The starting design is a 69-residue minibinder with two helices, set against a SUKH-3 immunity protein from a Burkholderiaceae toxin-antitoxin system.

Target: MSNIDHIKDLEIFTPLWRRACECMGRVAVTPASELLHYDSSNLGTQVFHDLIRSIAAFNGIGEFAVVVLNPDPFSYFNMHFGKYPGFIVEPQHSDDDFFEILMKDPGDSPADAIGVYSEQYAILPISGEWFFYADRGWDGGTGVLGGPPDVMKFARQRFGFYENPR

Starting binder: SFDGLSKEEKRKLRRLADDMIRDMEKIRFKLGELAKKADDEDKEELEELAEEIKEIMKEIFKKLRRVNN

Predicted starting complex, target first:
Amino acid sequence: MSNIDHIKDLEIFTPLWRRACECMGRVAVTPASELLHYDSSNLGTQVFHDLIRSIAAFNGIGEFAVVVLNPDPFSYFNMHFGKYPGFIVEPQHSDDDFFEILMKDPGDSPADAIGVYSEQYAILPISGEWFFYADRGWDGGTGVLGGPPDVMKFARQRFGFYENPR
Amino acid sequence: SFDGLSKEEKRKLRRLADDMIRDMEKIRFKLGELAKKADDEDKEELEELAEEIKEIMKEIFKKLRRVNN
Repeated sequence: MSNIDHIKDLEIFTPLWRRACECMGRVAVTPASELLHYDSSNLGTQVFHDLIRSIAAFNGIGEFAVVVLNPDPFSYFNMHFGKYPGFIVEPQHSDDDFFEILMKDPGDSPADAIGVYSEQYAILPISGEWFFYADRGWDGGTGVLGGPPDVMKFARQRFGFYENPR
Repeated sequence: SFDGLSKEEKRKLRRLADDMIRDMEKIRFKLGELAKKADDEDKEELEELAEEIKEIMKEIFKKLRRVNN
């Protein structure tokens, strides 16, 4: 049984979503050389999860959120299930809790779990100091990591990022 | 964990698994739509098939989890 569930409270989801949208906007104006690029299909992999956990512990208290940016989180998902396509991971949550929520159906009807439903997603702490952003339609499904120089150096040493944008 | 594959082969495997899971979800959705229109007996069989597909998707996802970078 997972202690992680989809966010149900608008007052919790909206600030995370707005911060994620701000991070997405920063990607468009950030030189590619200042971002690290990865294969967005890594969302469901253990090694990518380990990277995220390590960054969250390195720069913060080990907390992060996953937020779907597309499809629009305030339309289909919210209208049909009464919740938002996002969740918060805390240090005490197990790895299995995370992978369970990614594939958890939000309701009783056949609807995509977040791990399948998302076309664009962000992963970030509440502060937004670092972030992952991915668009599954970009050049073979590329995502990026952005953040302060110490986070970028830490991450580069712990994951097989692409040398250049794909 | 597929350690014998190159980085490029692992990337292709991750993309293939992702595509398969998404296609299977589309099939589950269509089965759900058919089940809404079916009589009680056919509805039960269609819902059972959709659940079996979900279990296969979970197994694919579990294996995807283990693909190393």

All structures and outcomes here are computed, and none is a lab measurement.

The binder's first helix forms salt bridges from R14, D18, R22 and R28 to the target's D39, R136, E119 and D105, respectively. On its second helix, M57 and F61 rest on the target's M103, while R65 holds the target's Q46 and D96. Each design modifies the baseline, the best design so far.

## Design 1: N68→L

N68→L is predicted to impair binding severely. In the binder's tail, N68 lies against the target's V47. Leucine might seem a natural partner for valine, but the variant has no reliable placement on the target, so contacts cannot explain the drop.

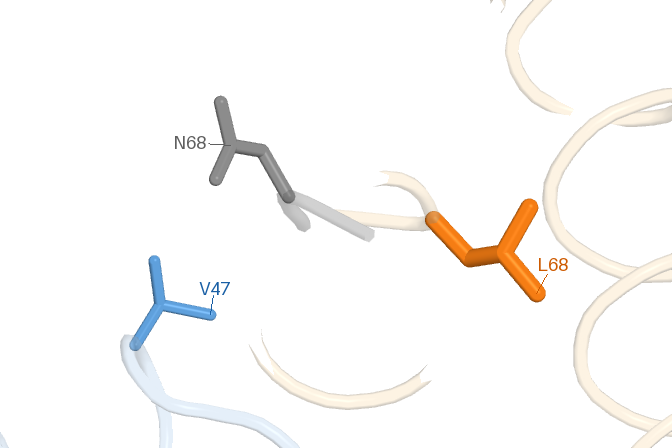
N68→L overlaid on the earlier pose near target V47, with the old side chain gray, the new one orange and the target blue. Each close-up shows one of several predicted models, with close polar atoms joined by dashes; only those that persist from model to model count as bonds in the text.

## Design 2: R11→H, K54→Y, V67→L

In silico, R11→H, K54→Y and V67→L look like a downgrade. H11 trades the target's Y162 for a hydrogen bond to its D39, and L67 finds no lasting partner. Y54 hydrogen-bonds to the backbone of target M103, but both K54's and R28's salt bridges to target D105 disappear. Leaving that acid unpaired may be the cost, though no change is isolated.

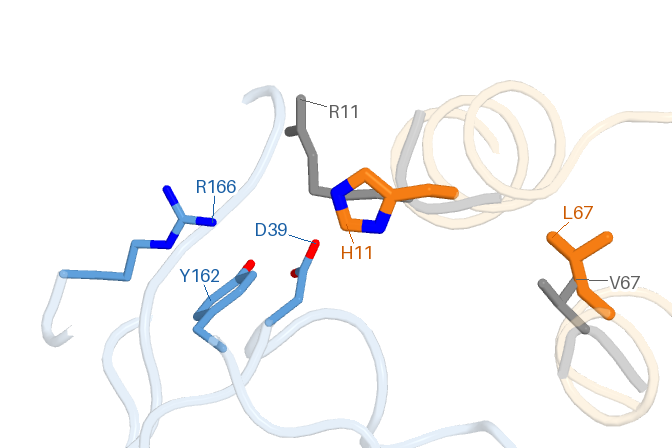
R11→H and V67→L, with target D39, Y162 and R166.

## Design 3: E51→A

E51→A has a large predicted advantage over the baseline. On the second helix, E51 has no stable target contact, whereas alanine sits against the target's P110. A small nonpolar group plausibly suits the proline ring better than a charged one. Elsewhere, binder I21 reaches target M103 and binder K26 pairs with target E119. This becomes the baseline.

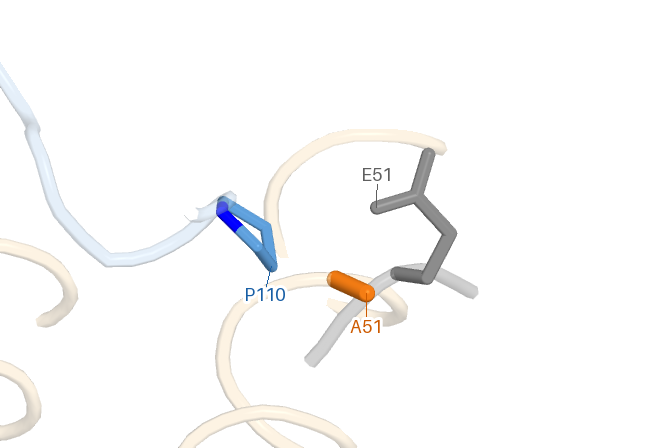
E51→A beside target P110.

## Design 4: F29→Y, F61→M, R65→N

With F29→Y, F61→M and R65→N, the binder should hold the target far less tightly. Y29 keeps its contact with target Y76, but M61 loses target F99 and L102. N65 retains the backbone hydrogen bond to target Q46 while giving up the other hydrogen bond there and the salt bridge to target D96. Arginine's reach and charge may matter, although the blame could be shared.

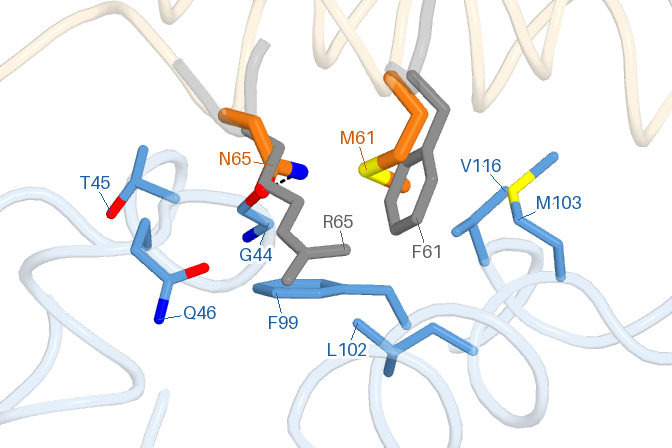
R65→N and F61→M, with target residues including G44, Q46, F99 and M103.

## Design 5: F61→A

F61→A is predicted to be affinity-neutral. The ring covers the target's G44, F99, L102 and M103, and alanine keeps only M103. Binder R65 gains a backbone hydrogen bond to target G44, which may compensate. The large side chain appears dispensable, but the baseline stays as it is.

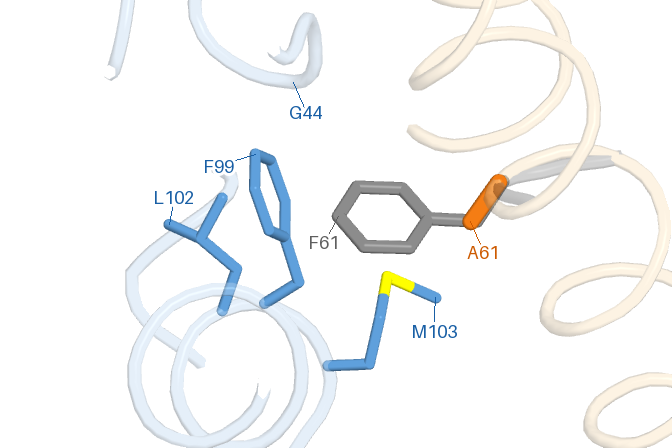
F61→A with target G44, F99, L102 and M103.

## Design 6: R22→E, K26→V, E47→D

Predicted binding is impaired by R22→E, K26→V and E47→D. E22 lies against target S118 and R136 but lacks arginine's hydrogen bonds to the target backbone at R136 and G137. V26 cannot form the salt bridge to target E119, and the shorter D47 drops the hydrogen bond to target S109. Any of these losses could contribute.

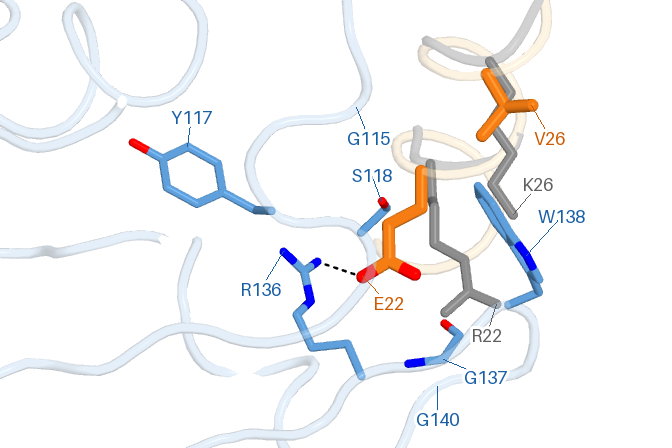
R22→E and K26→V, with target residues including S118, R136 and G137.

## Design 7: D3→S

Computationally, D3→S looks like a wash. Neither residue, in the binder's opening loop, keeps contact with the target. The change is not carried forward.

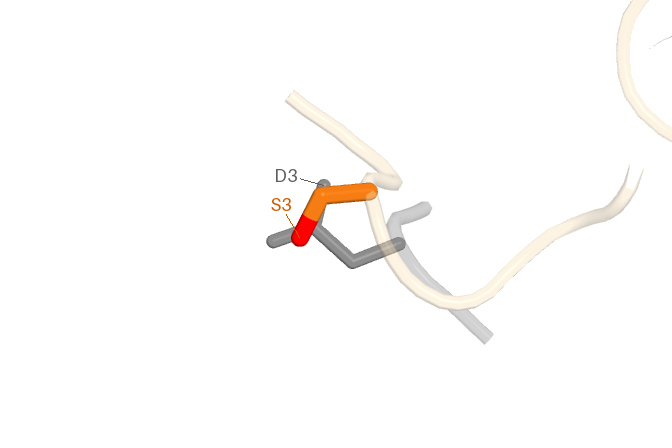
D3→S, with no target residue close enough to draw.

## Design 8: R14→E, L31→E, A51→E

Against R14→E, L31→E and A51→E, the baseline has a large predicted advantage. The variant has no dependable pose. It replaces R14, which hydrogen-bonds to target N42, and L31, which has no steady target partner, and it undoes the helpful alanine at 51. Extra negative charge may suit this acidic surface poorly, but the effects cannot be separated.

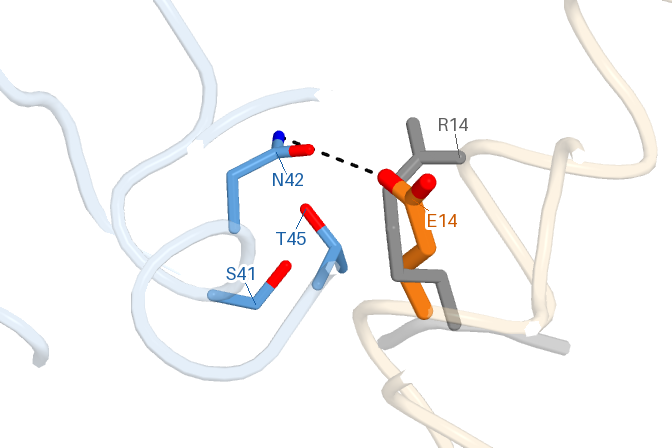
R14→E with target S41, N42 and T45.

## Design 9: K26→N, R28→L, A51→V

The variant with K26→N, R28→L and A51→V should bind much more weakly. V51 still meets target P110, but N26 loses the salt bridge to target E119. L28 gives up both the salt bridge to target D105 and a hydrogen bond to the target's P110 backbone. Losing these charge pairs is a likely cause, though valine's extra bulk is not tested alone.

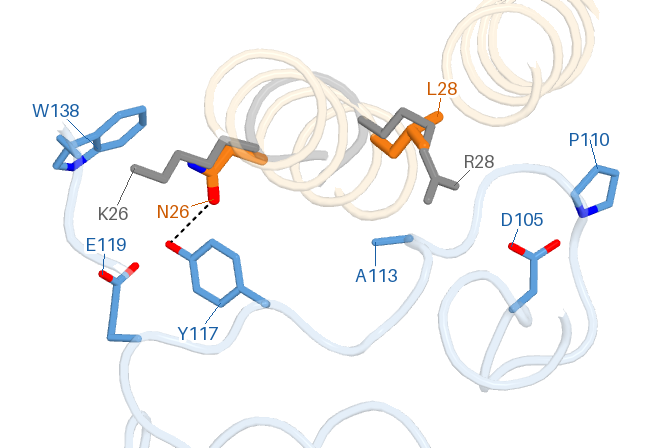
R28→L and K26→N, with target residues including D105, P110 and E119.

## Design 10: R14→V, E47→I, F61→A

Together, R14→V, E47→I and F61→A are predicted to enhance affinity. V14 gives up a hydrogen bond but nestles against the target's S41, N42 and T45. I47 swaps a hydrogen bond to target S109 for nonpolar contact with target P110, and A61 keeps target M103. Binder R15 and D19 also engage the target loop at W138 and D139.

F61→A was neutral alone, which hints at the other changes without singling out either. All three enter the baseline.

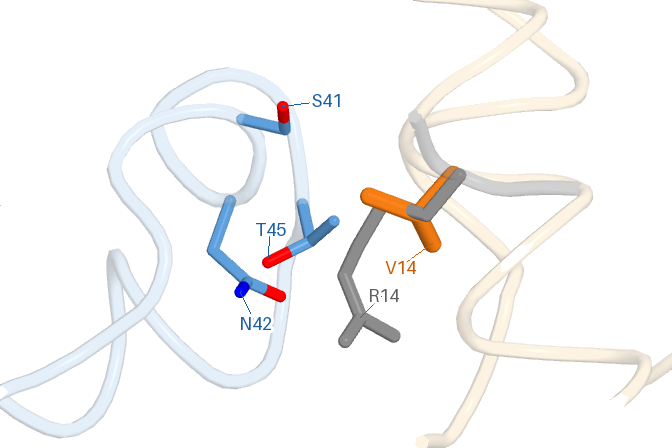
R14→V with target S41, N42 and T45.

## Design 11: E25→R

E25→R is predicted to impair binding. On the first helix, E25 sits near the target's like-charged D105, so arginine looks attractive. It does form a salt bridge to target D112 and touch target A111, V116 and Y117. However, binder R15 and D19 lose contacts with target D139, suggesting that the local gain disturbs the helix's fit elsewhere.

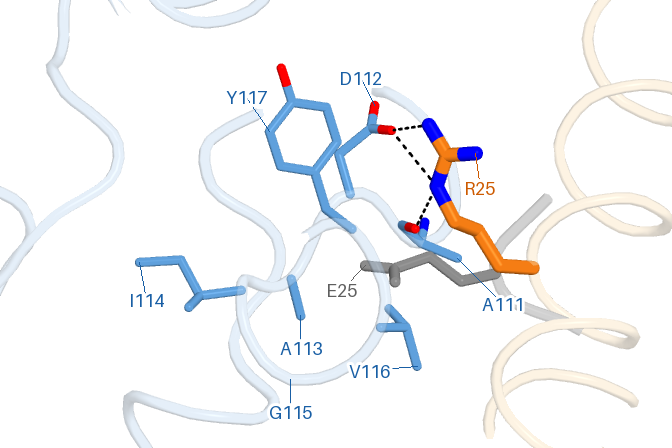
E25→R with the target stretch from A111 to Y117.

## Design 12: E25→R, K30→I, N69→Q

E25→R, K30→I and N69→Q look like a downgrade in silico. Here R25 hydrogen-bonds to the backbone of target L102. Position 30 stays off the interface, and Q69 preserves the hydrogen bond to target N42. Binder R15 and D19 lose their packing on target D139 and W138, echoing the disturbance seen with E25→R alone.

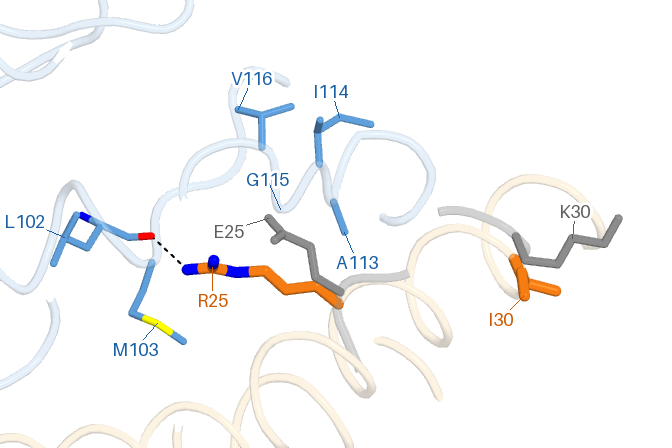
E25→R and K30→I, with target residues including L102, M103 and G115.

## Design 13: D3→S, E25→R, K58→Q

Compared with D3→S, E25→R and K58→Q, the baseline has the predicted advantage. S3 remains away from the target, and Q58, like lysine, only grazes target M103. R25 now rests on target A113 and I114, and binder R15 and D19 again lose contacts at target W138 and D139. The recurring arginine is the likeliest cause.

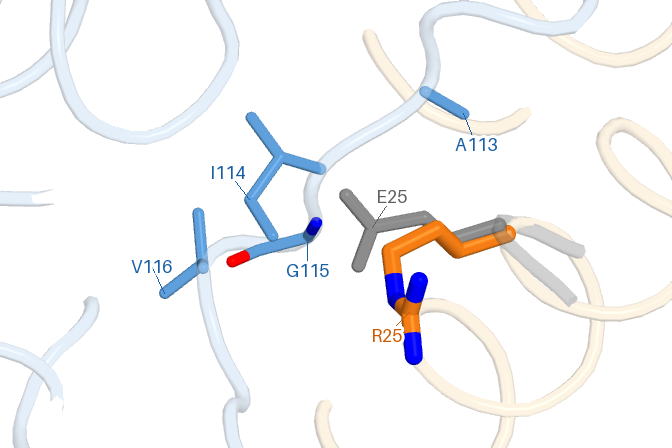
E25→R with target A113, I114, G115 and V116.

## Design 14: M57→E

The M57→E variant should bind about as well as the baseline. Glutamate still lies against target M103, perhaps through the nonpolar part of its side chain. Contacts with target D139 weaken here too, so that loss cannot fully explain the E25→R results. M57 stays.

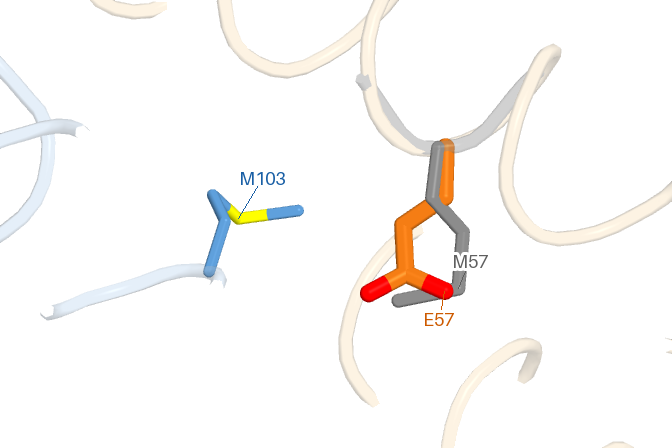
M57→E beside target M103.

## Design 15: R11→A

R11→A comes out as affinity-neutral in the prediction. R11 touches target Y162 in the starting design but has no persistent contact in this baseline, so alanine removes little. The baseline is unchanged.

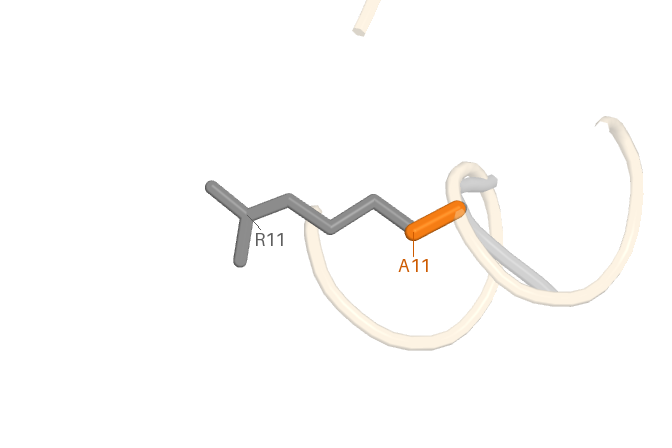
R11→A, with no target residue near enough to show.

## Design 16: N69→Q

Predicted binding is preserved under N69→Q. The binder's last residue loses its hydrogen bond to target N42 and merely brushes target V47, suggesting that this bond contributes little. N69 is retained.

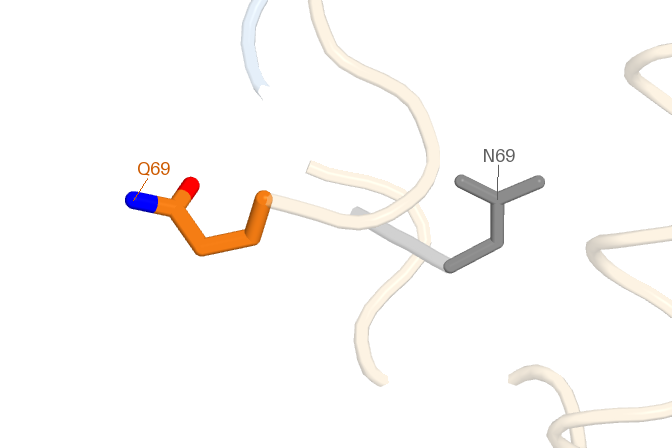
N69→Q with the old binder overlaid on the new pose and no target residue close enough to draw.

## Design 17: V14→H

In silico, V14→H looks like a step down. Valine contacts the target's S41, N42 and T45, while histidine keeps only T45. The rigid ring probably fits this site less well than compact valine, which stays.

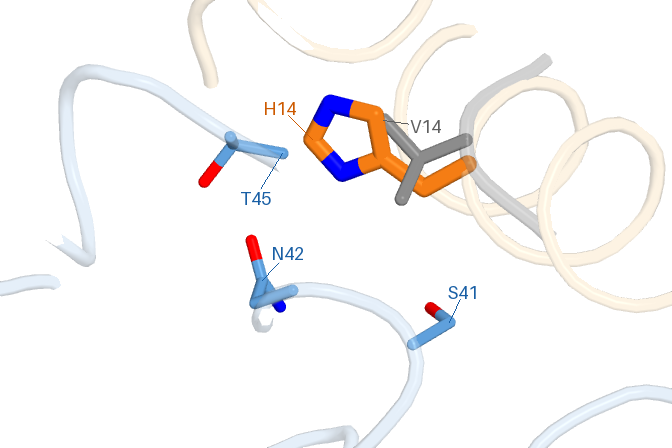
V14→H with target S41, N42 and T45.

## Design 18: K7→P

K7→P against the baseline is a predicted tie. Neither residue holds on to the target. Proline often disrupts helices, but is probably tolerated this near the start of one. The baseline keeps K7.

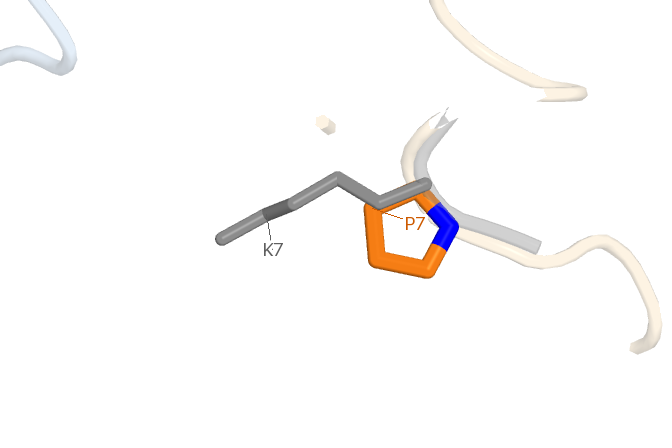
K7→P, with no target residue within drawing range.

## Design 19: R66→F

The R66→F variant should bind about as tightly as the baseline. Unlike arginine, phenylalanine settles against target Q46, but neighboring binder R65 loses its backbone hydrogen bond to target G44. The effects may cancel, and the change is not kept.

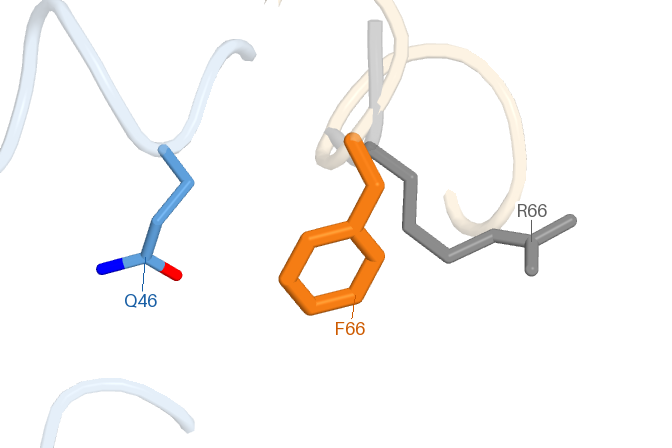
R66→F beside target Q46.

## What the target wants

The best design is design 10, carrying R14→V, E47→I, A51 from E51→A, and F61→A. It is predicted to bind far better than the start, with a confidently modelled interface.

Final binder: SFDGLSKEEKRKLVRLADDMIRDMEKIRFKLGELAKKADDEDKEELIELAAEIKEIMKEIAKKLRRVNN

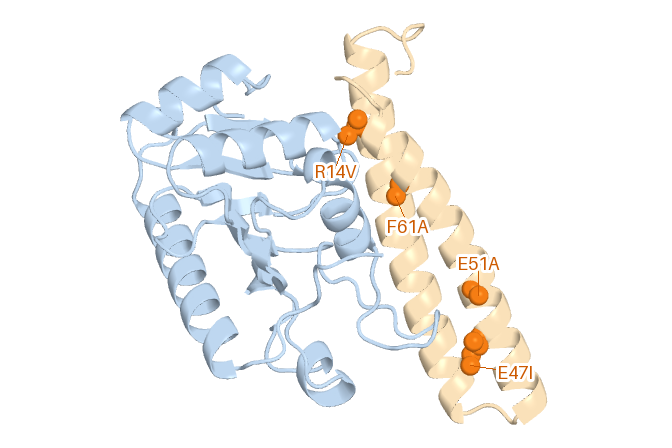
The final complex, with the target pale blue, the binder pale orange and the changed side chains as orange spheres.

The predictions favor nonpolar side chains against the target's P110: alanine at binder position 51, the clearest single gain, and possibly isoleucine at 47. Compact valine suits position 14, against target S41, N42 and T45. Binder I21, M57 and A61 cover target M103, where position 61 needs no aromatic ring.

Around these contacts, the favored design keeps its charge pairs: binder R15 with target D39, D18 with target R136, R22 with target E119, R28 and K54 with target D105, and R65 with target D96. Evidence for keeping R22, R28, K54 and R65 comes from combined changes, so their individual value is uncertain.

The predictions argue against glutamate at binder position 51, histidine at 14, leucine at 68 and arginine at 25, even though that arginine can add a salt bridge. The single changes tried at binder positions 3, 7, 11, 57, 66 and 69 make little predicted difference.